The target was a glutathione peroxidase from Trypanosomatidae: MGHPLLIMNVASLCGLTKSGYQAAAELYNTYHKEGFTVLAFPCNQFGAQEPGSEKDVAEMVCTRFKADFPIMEKVEVNGSGAHPLFLYLQEAKPGLLGTKAIKWNFTSFLIDGKGIPVARYSPGTGASTIEKDLKPLLKATNTTSKL

The starting design was a 65-residue minibinder: MSILEVLKRFLRRQAREPVVVRERDGRYYLTYRDRRDREMEWSFRVERDEDGRERLISLSVRRLR

Predicted structure:
């Protein structure tokens, strides 16, 4: 059995960059010892707000937010070139109004320890909202049934 | 290109060393060492629909060391 994880598309030049990374870093730094992981995927499809290199993004996140969760190579999340991971997440958890496509930077998906997407969060969602959903998933992972 | 090959190729770009692929009980396990020297494991199933189109199912990611 794996551990819960949060997957999000990110950008360095967005109005939500600071708050989005702060929320993810707060959750990661609080819960990574319990196996929780964040995967951040740079994506330039929304307003062209991620033009730079992934190495610069990783350094910025480590330096400014004191978090070492993985910063992945840049991907597309919508369209014909969309990465299969994001197609899976979109199918499993549609957004507002039932539409599947990712709408903006800092959309995130919470995955339980069995690999099932259980929630999708709009940009700007705070750490406390995500934490409320995350804590029960951590308890389920840490509690092993003998059955 | 299959979902397995897409994810293998993607993780190879993240990895310091070759990505190791194993399959057990219909589930793929891709392990690699990332650029911060952490051993990571991605695991998932692939299902095919009636049109032969592949779907990624039950993704799990964990740090091994």
């Amino acid at each position: 059995m794996g551990h819960p994880l949060l997957i999000m598309n990110v950008a360095s030049l967005c109005g939500l960059t600071k708050s989005g990374y702060q929320a993810a870093a707060e959750l990661y730094n609080t819960y990574h010892k319990e196996g929780f992981t964040v995967l951040a995927f740079p994506c330039n499809q929304f307003g062209a707000q991620e033009p730079g290199s992934e190495k610069d993004v990783a350094e910025m996140v480590c330096t400014r937010f004191k978090a070492d969760f993985p910063i992945m190579e840049k991907v597309e999340v919508n369209g014909s070139g969309a990465h299969p991971l994001f197609l899976y997440l979109q199918e499993a958890k549609p957004g507002l109004l039932g539409t599947k496509a990712i709408k903006w930077n800092f959309t995130s998906f919470l995955i339980d320890g069995k690999g099932i997407p259980v929630a999708r969060y709009s940009p700007g969602t705070g750490a406390s909202t995500i934490e409320k959903d995350l804590k029960p998933l951590l308890k389920a992972t840490n509690t092993t049934s003998k059955l | 290109m299959s979902i397995l090959e897409v994810l293998k190729r993607f993780l190879r770009r993240q990895a310091r060393e070759p990505v190791v692929v194993r399959e057990r009980d219909g589930r793929y396990y891709l392990t690699y060492r990332d650029r911060r020297d952490r051993e990571m494991e991605w695991s998932f199933r692939v299902e095919r629909d009636e049109d032969g189109r592949e779907r990624l199912i039950s993704l799990s990611v964990r740090r091994l060391r």

The site combined hydrophobic strand residues, a short helix and several loops. The binder's first helix laid Phe10 against target Phe41, Met72, Val75 and His83, while its Trp42 met target Leu39 and Met72. Farther along, binder residues 56 to 61 ran past target Tyr88, Leu85, Gly115 and Leu5. All structures and outcomes here are computed predictions that have not been verified by experiment.

The modeled complex suggested that R13Q/Q14E loosened binding relative to the starting design. In the binder's first helix, Gln14 had packed against target Met72 and Glu73 and hydrogen-bonded to the Glu73 backbone, while Arg13 only grazed Glu73. The mutant could not be placed reliably. Removing a positive charge and adding a negative one beside a target glutamate may have caused repulsion.

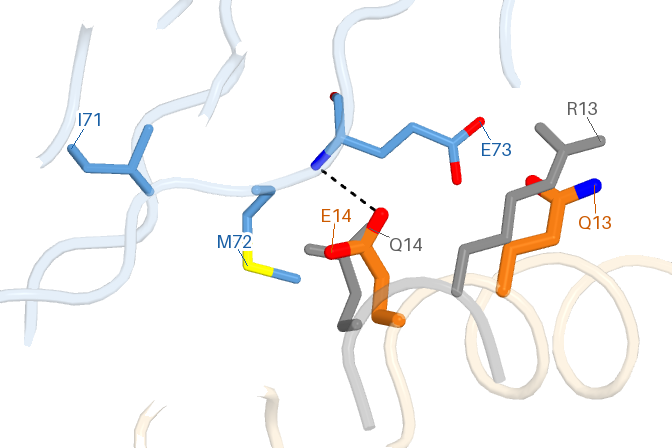
R13Q/Q14E near target Ile71, Met72 and Glu73, with old side chains gray, new ones orange and target residues blue. These views use one predicted model apiece and draw its polar contacts as dashes; the text counts only contacts that most of the models share.

Predictions placed S60I far above the running best. Ser60, on the binder's fifth strand, had only brushed target Gly2 and His3. Isoleucine packed against target Lys114, and binder Phe10 added contact with target Glu73. Isoleucine suits strands, and it probably found a greasy partner in the lysine's hydrocarbon stem. This mutant became the running best.

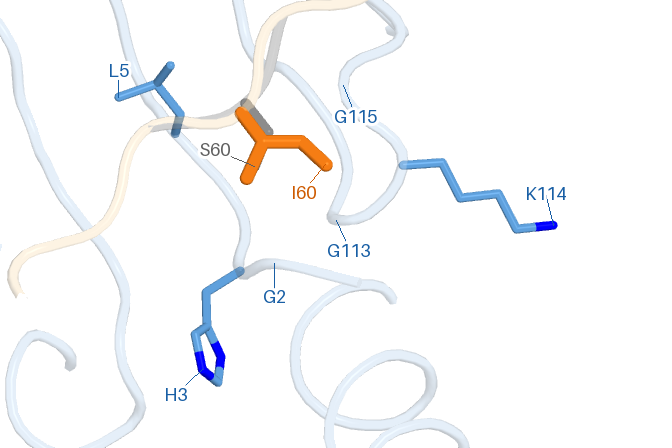
S60I beside target Gly2, His3 and Lys114.

Next came L11M/L59V, which was predicted to hurt binding badly and left no dependable pose. Helical Leu11 had scarcely reached target Met72, but Leu59, in a binder loop, had packed on target Leu85 and made a backbone-to-backbone hydrogen bond with Gly115. A shorter, branched valine may have fitted there poorly, though either mutation could have been responsible.

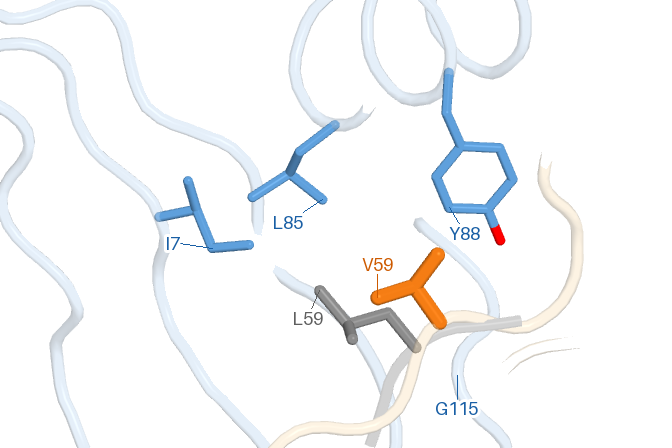
L59V among target Ile7, Leu85, Tyr88 and Gly115.

The binder bearing F10I/S58I was expected to stick far worse than the running best. Ile10 kept target Met72, Glu73 and His83 but no longer reached Phe41 or Val75. In the binder's loop, Ile58 lacked the hydrogen bond Ser58 had made to the target's Lys114 backbone. The pose shifted, and binder Gln14 and Arg38 lost their hydrogen bonds too. New salt bridges from binder Arg9 and Arg13 apparently could not compensate.

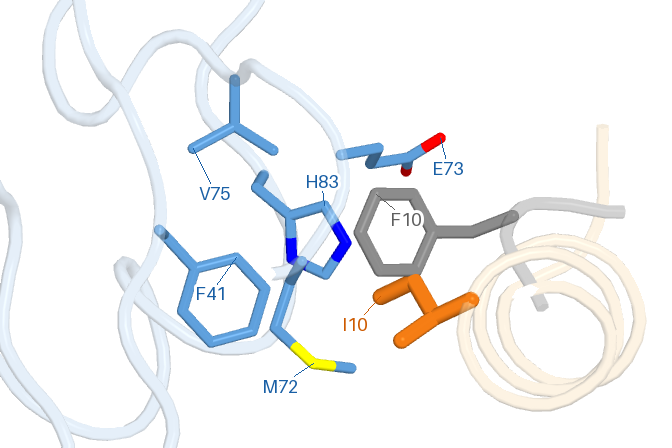
F10I with target Phe41, Met72, Glu73, Val75 and His83.

Following L7D/R38E, the complex showed severely impaired binding in the model, with no trustworthy pose. Arg38, on the binder's third strand, had hydrogen-bonded to the backbone of target Asp68 and packed on Pro70. Glutamate cannot donate that bond and would bring like charges together. Asp7 also put a charge in the binder's helix, where leucine had skimmed target His83 and Pro84, so both mutations were suspect.

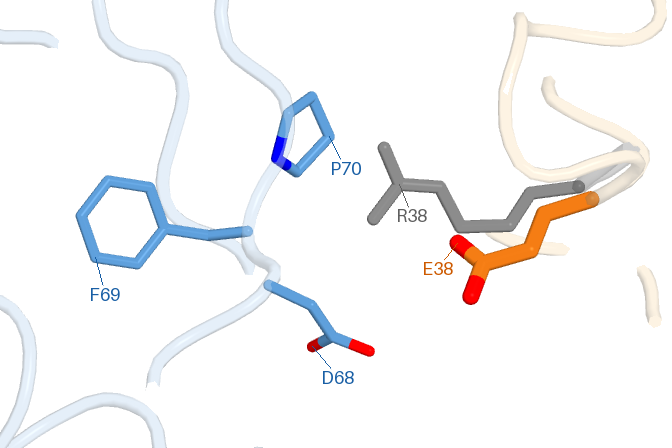
R38E, overlaid on the earlier design's pose, near target Asp68, Phe69 and Pro70.

Modeling suggested that R36Y/R63I weakened binding. The binder's loop residue Arg36 had made only glancing contact with target Ala58 and Cys62, and its strand residue Arg63 had no steady partner. Tyr36 packed on target Pro70 and Ile63 on target Thr37, so the contacts did not explain the decline.

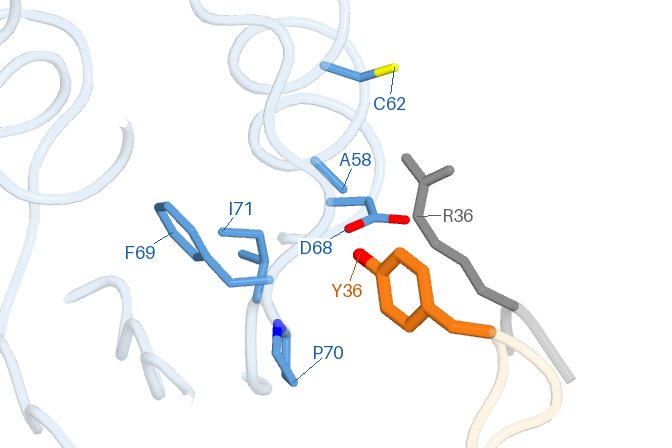
R36Y with target Ala58, Cys62, Asp68 and Pro70.

In the predicted ranking, L59M fell far below the running best. Methionine kept target Leu85 and reached Tyr88, but the backbone hydrogen bond to target Gly115 disappeared, as did the bond from binder Ser58 to target Lys114. The extra packing seems to have been a poor trade for the two bonds securing this loop.

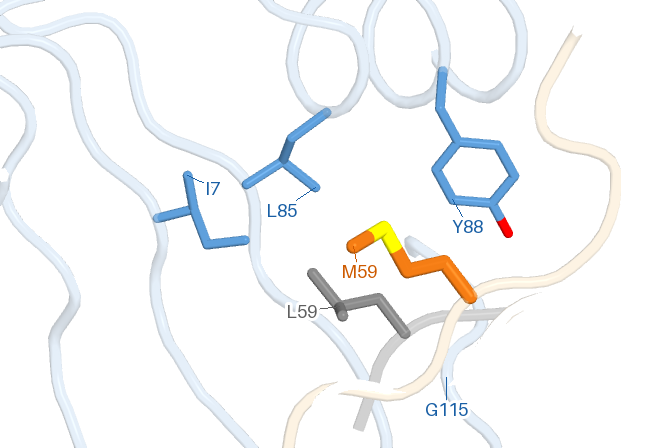
L59M beside target Ile7, Leu85, Tyr88 and Gly115.

Then there was F10M, which left predicted binding about the same. Methionine kept the ring's target partners except Val75. Binder Gln14 moved its hydrogen bond from the backbone of target Glu73 to that of Ile71, and binder Arg13 gained a salt bridge with target Glu54. A flexible hydrophobic side chain could apparently stand in here, but the running best kept Phe10.

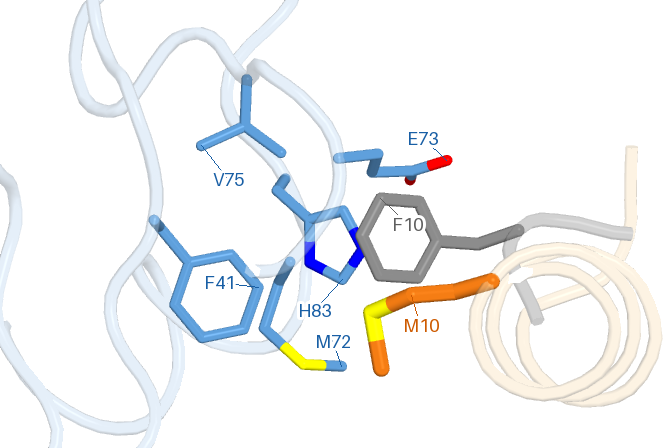
F10M against target Phe41, Met72, Val75 and His83.

With L7Y/Q14I, the binder was predicted to hold the target much less well than the running best, and its placement became uncertain. Isoleucine has no side-chain amide to reproduce Gln14's hydrogen bond to target Glu73. Tyrosine at binder position 7 may also have crowded target His83 and Pro84.

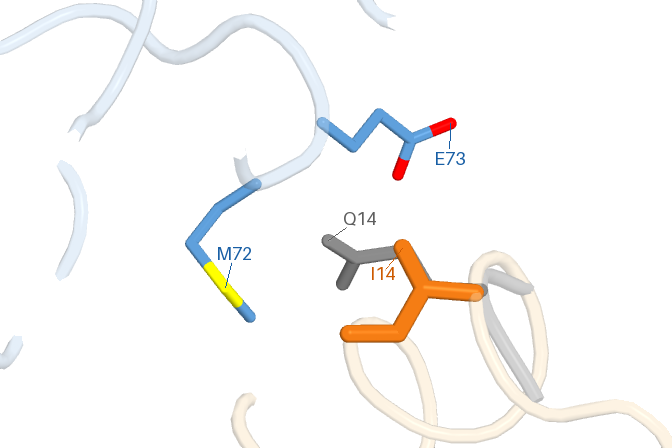
Q14I, overlaid on the earlier design's pose, beside target Met72 and Glu73.

After L11I/S58T, computed binding dropped sharply and no convincing pose emerged. Both swaps looked mild: binder Leu11 had hardly met target Met72, and threonine retains the hydroxyl that Ser58 offered the target's Lys114 backbone. Both, however, add branching next to the main chain, which might have strained the binder's helix or loop.

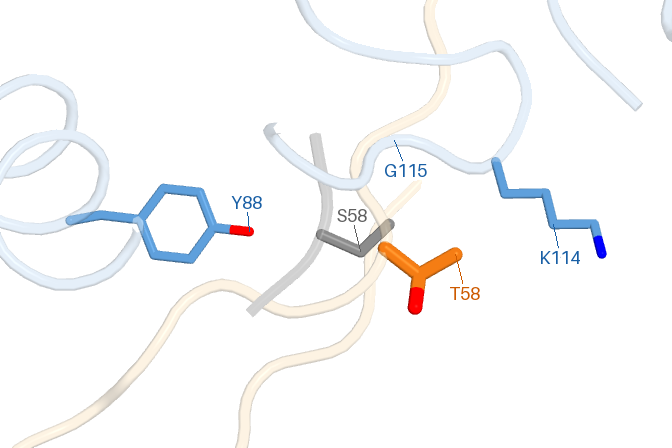
S58T near target Tyr88, Lys114 and Gly115.

The model indicated that F10K/L56I greatly loosened binding, leaving the pose unresolved. Lysine would put a charge where binder Phe10 had covered target Phe41, Met72 and Val75, a likely penalty. Still, Leu56 on the binder's fourth strand had packed on target Leu85 and Tyr88, and reshaping it could also have contributed.

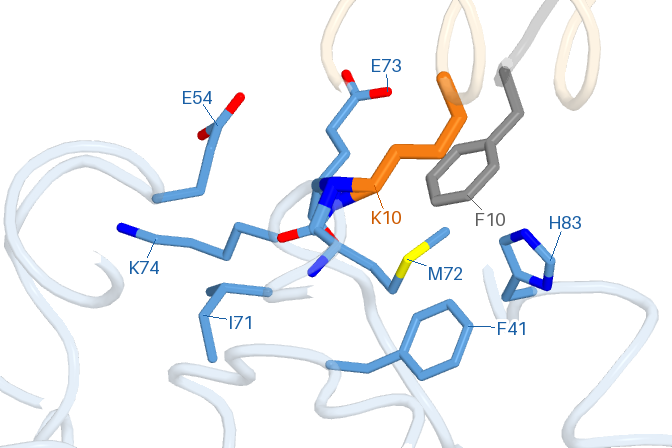
F10K with target Phe41, Met72, Glu73 and His83.

Q14Y/I60V landed far below the running best in predicted binding. Binder Val60 still packed on target Lys114, whereas Tyr14 kept target Met72 but lost both the packing and the hydrogen bond with Glu73. That pointed toward position 14 without proving it. A new salt bridge between binder Arg36 and target Asp68 did not rescue the mutant.

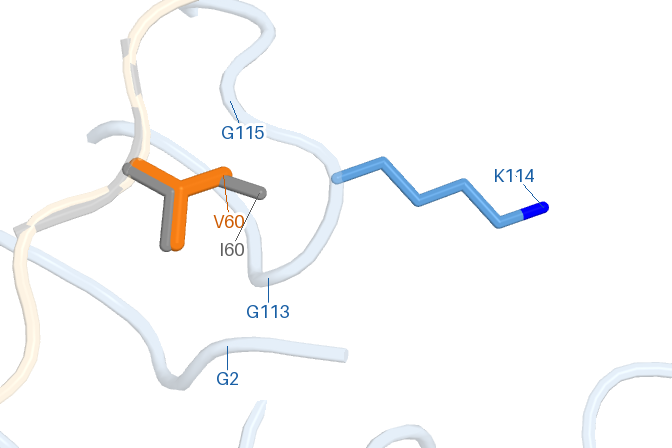
I60V beside target Gly113, Lys114 and Gly115.

Now for V6R/L59M, which was predicted to help binding. In the binder's helix, Arg6 preserved valine's packing on target Pro84 and added a hydrogen bond to the Ala82 backbone, while Ile3 also settled on Pro84. Met59 packed on target Leu85 and this time retained the Gly115 bond. Since L59M alone had fared so poorly, the difference came from V6R, perhaps because a better-anchored helix steadied the whole interface. Both mutations were carried forward.

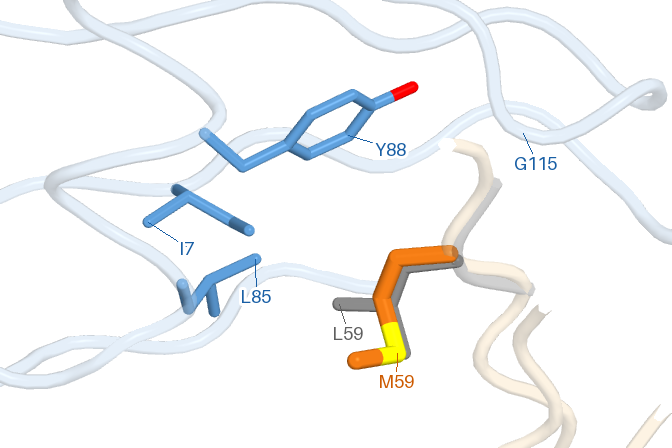
L59M with target Ile7, Leu85, Tyr88 and Gly115.

The binder carrying M59F/R62E was expected to stick better than the running best. Where methionine had packed only on target Leu85, Phe59 also reached Leu5, Ile7, Leu39 and Tyr88, keeping the Gly115 bond. The ring seemed to fill a hydrophobic pocket. On the binder's fifth strand, Arg62 had rested on target Gly2, whereas Glu62 packed on target His3 and hydrogen-bonded to its side chain and backbone. Binder Ser58 also gained a backbone bond to target Tyr88. Neither mutation was tested alone, and both entered the running best.

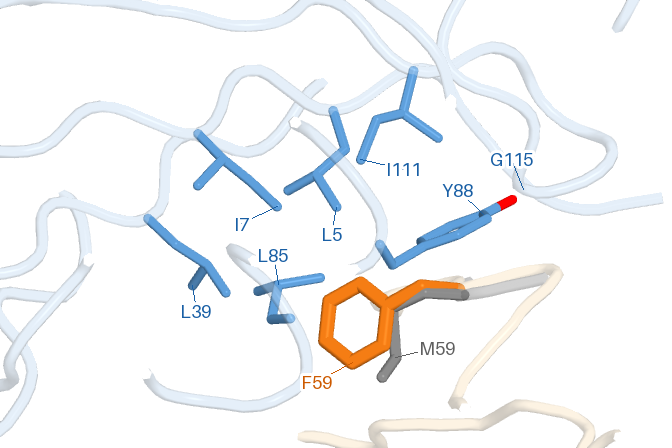
M59F among target Leu5, Ile7, Leu39, Leu85 and Tyr88.

Following S58F/F59I, modeled binding was heavily impaired, and the binder had no reliable position. Phe58 removed the hydroxyl that had bonded to the target's Lys114 backbone, while Ile59 took the ring away from the pocket by target Leu5, Ile7 and Leu39. Either loss could have unseated the loop.

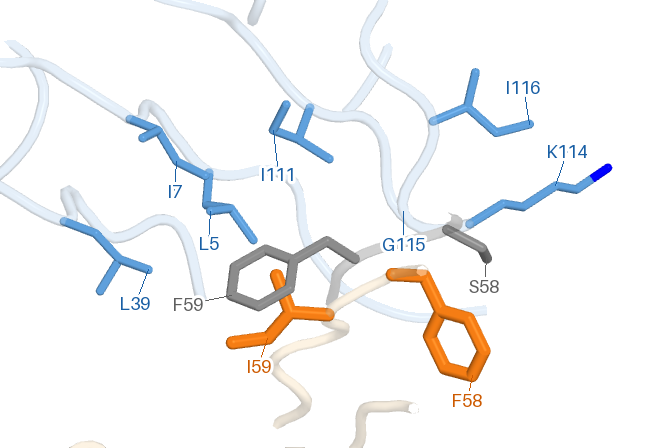
S58F/F59I near target Leu5, Ile7, Leu39, Lys114 and Gly115.

Modeling suggested that F10M, made on the current running best, loosened binding. Methionine again missed target Val75, and binder Gln14 again traded target Glu73 for Ile71. Binder Arg13 and Arg38 gained polar contacts, while Arg35 lost its packing on target Glu54. The contacts did not clearly explain why a formerly neutral swap now carried a cost, and Phe10 stayed.

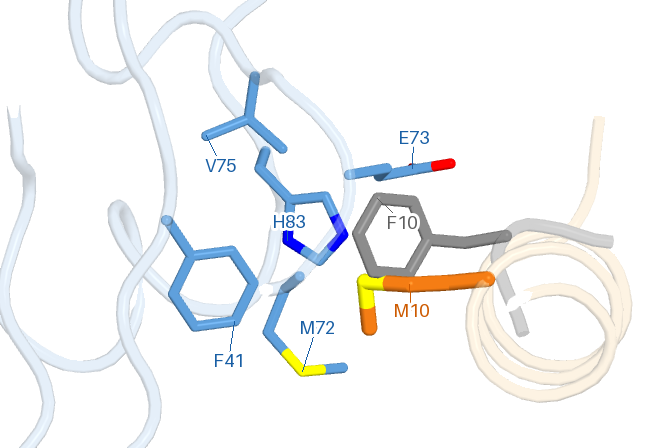
F10M beside target Phe41, Met72, Glu73, Val75 and His83.

The best design overall carried V6R/L59F/S60I/R62E. It had a confidently modeled interface and was predicted to bind far better than the start: MSILERLKRFLRRQAREPVVVRERDGRYYLTYRDRRDREMEWSFRVERDEDGRERLISFIVERLR

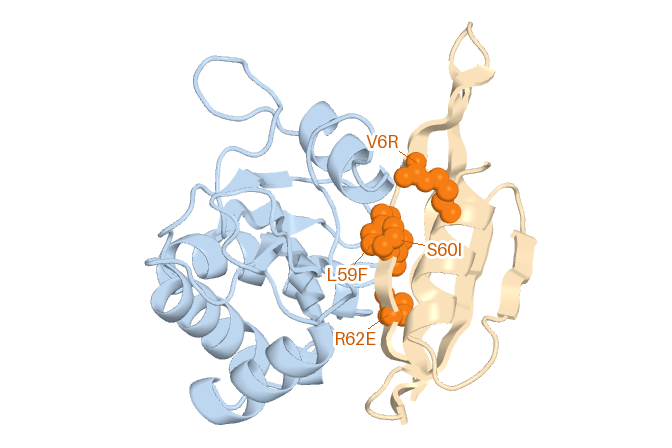
The final complex, with the target pale blue, the binder pale orange and side chains that differ from the start as orange spheres.

For this target, the predictions favored two aromatic anchors: binder Phe10 against target Phe41, Met72 and Val75, and binder Phe59 in the pocket of target Leu5, Ile7, Leu39, Leu85 and Tyr88. The clearest single gain came from isoleucine at binder position 60, against target Lys114. Binder Leu56, Trp42 and Val61 supplied further hydrophobic packing, though the last two were never varied.

Around that core, the favored design used polar side chains to reach the target's backbone: Arg6 to Ala82, Gln14 to Glu73, Arg38 to Asp68, Ser58 to Lys114 and Glu62 to His3. Its Arg13, Arg35 and Arg38 also formed salt bridges with target Glu73, Glu54 and Asp68.

The predictions argued against acidic residues facing that acidic stretch, a charge or isoleucine at binder position 10, valine or isoleucine at 59, and replacing Gln14 or Ser58, although those warnings all came from double mutants. Added packing was not enough on its own, and the designs predicted to bind best kept their hydrogen bonds to the target's backbone.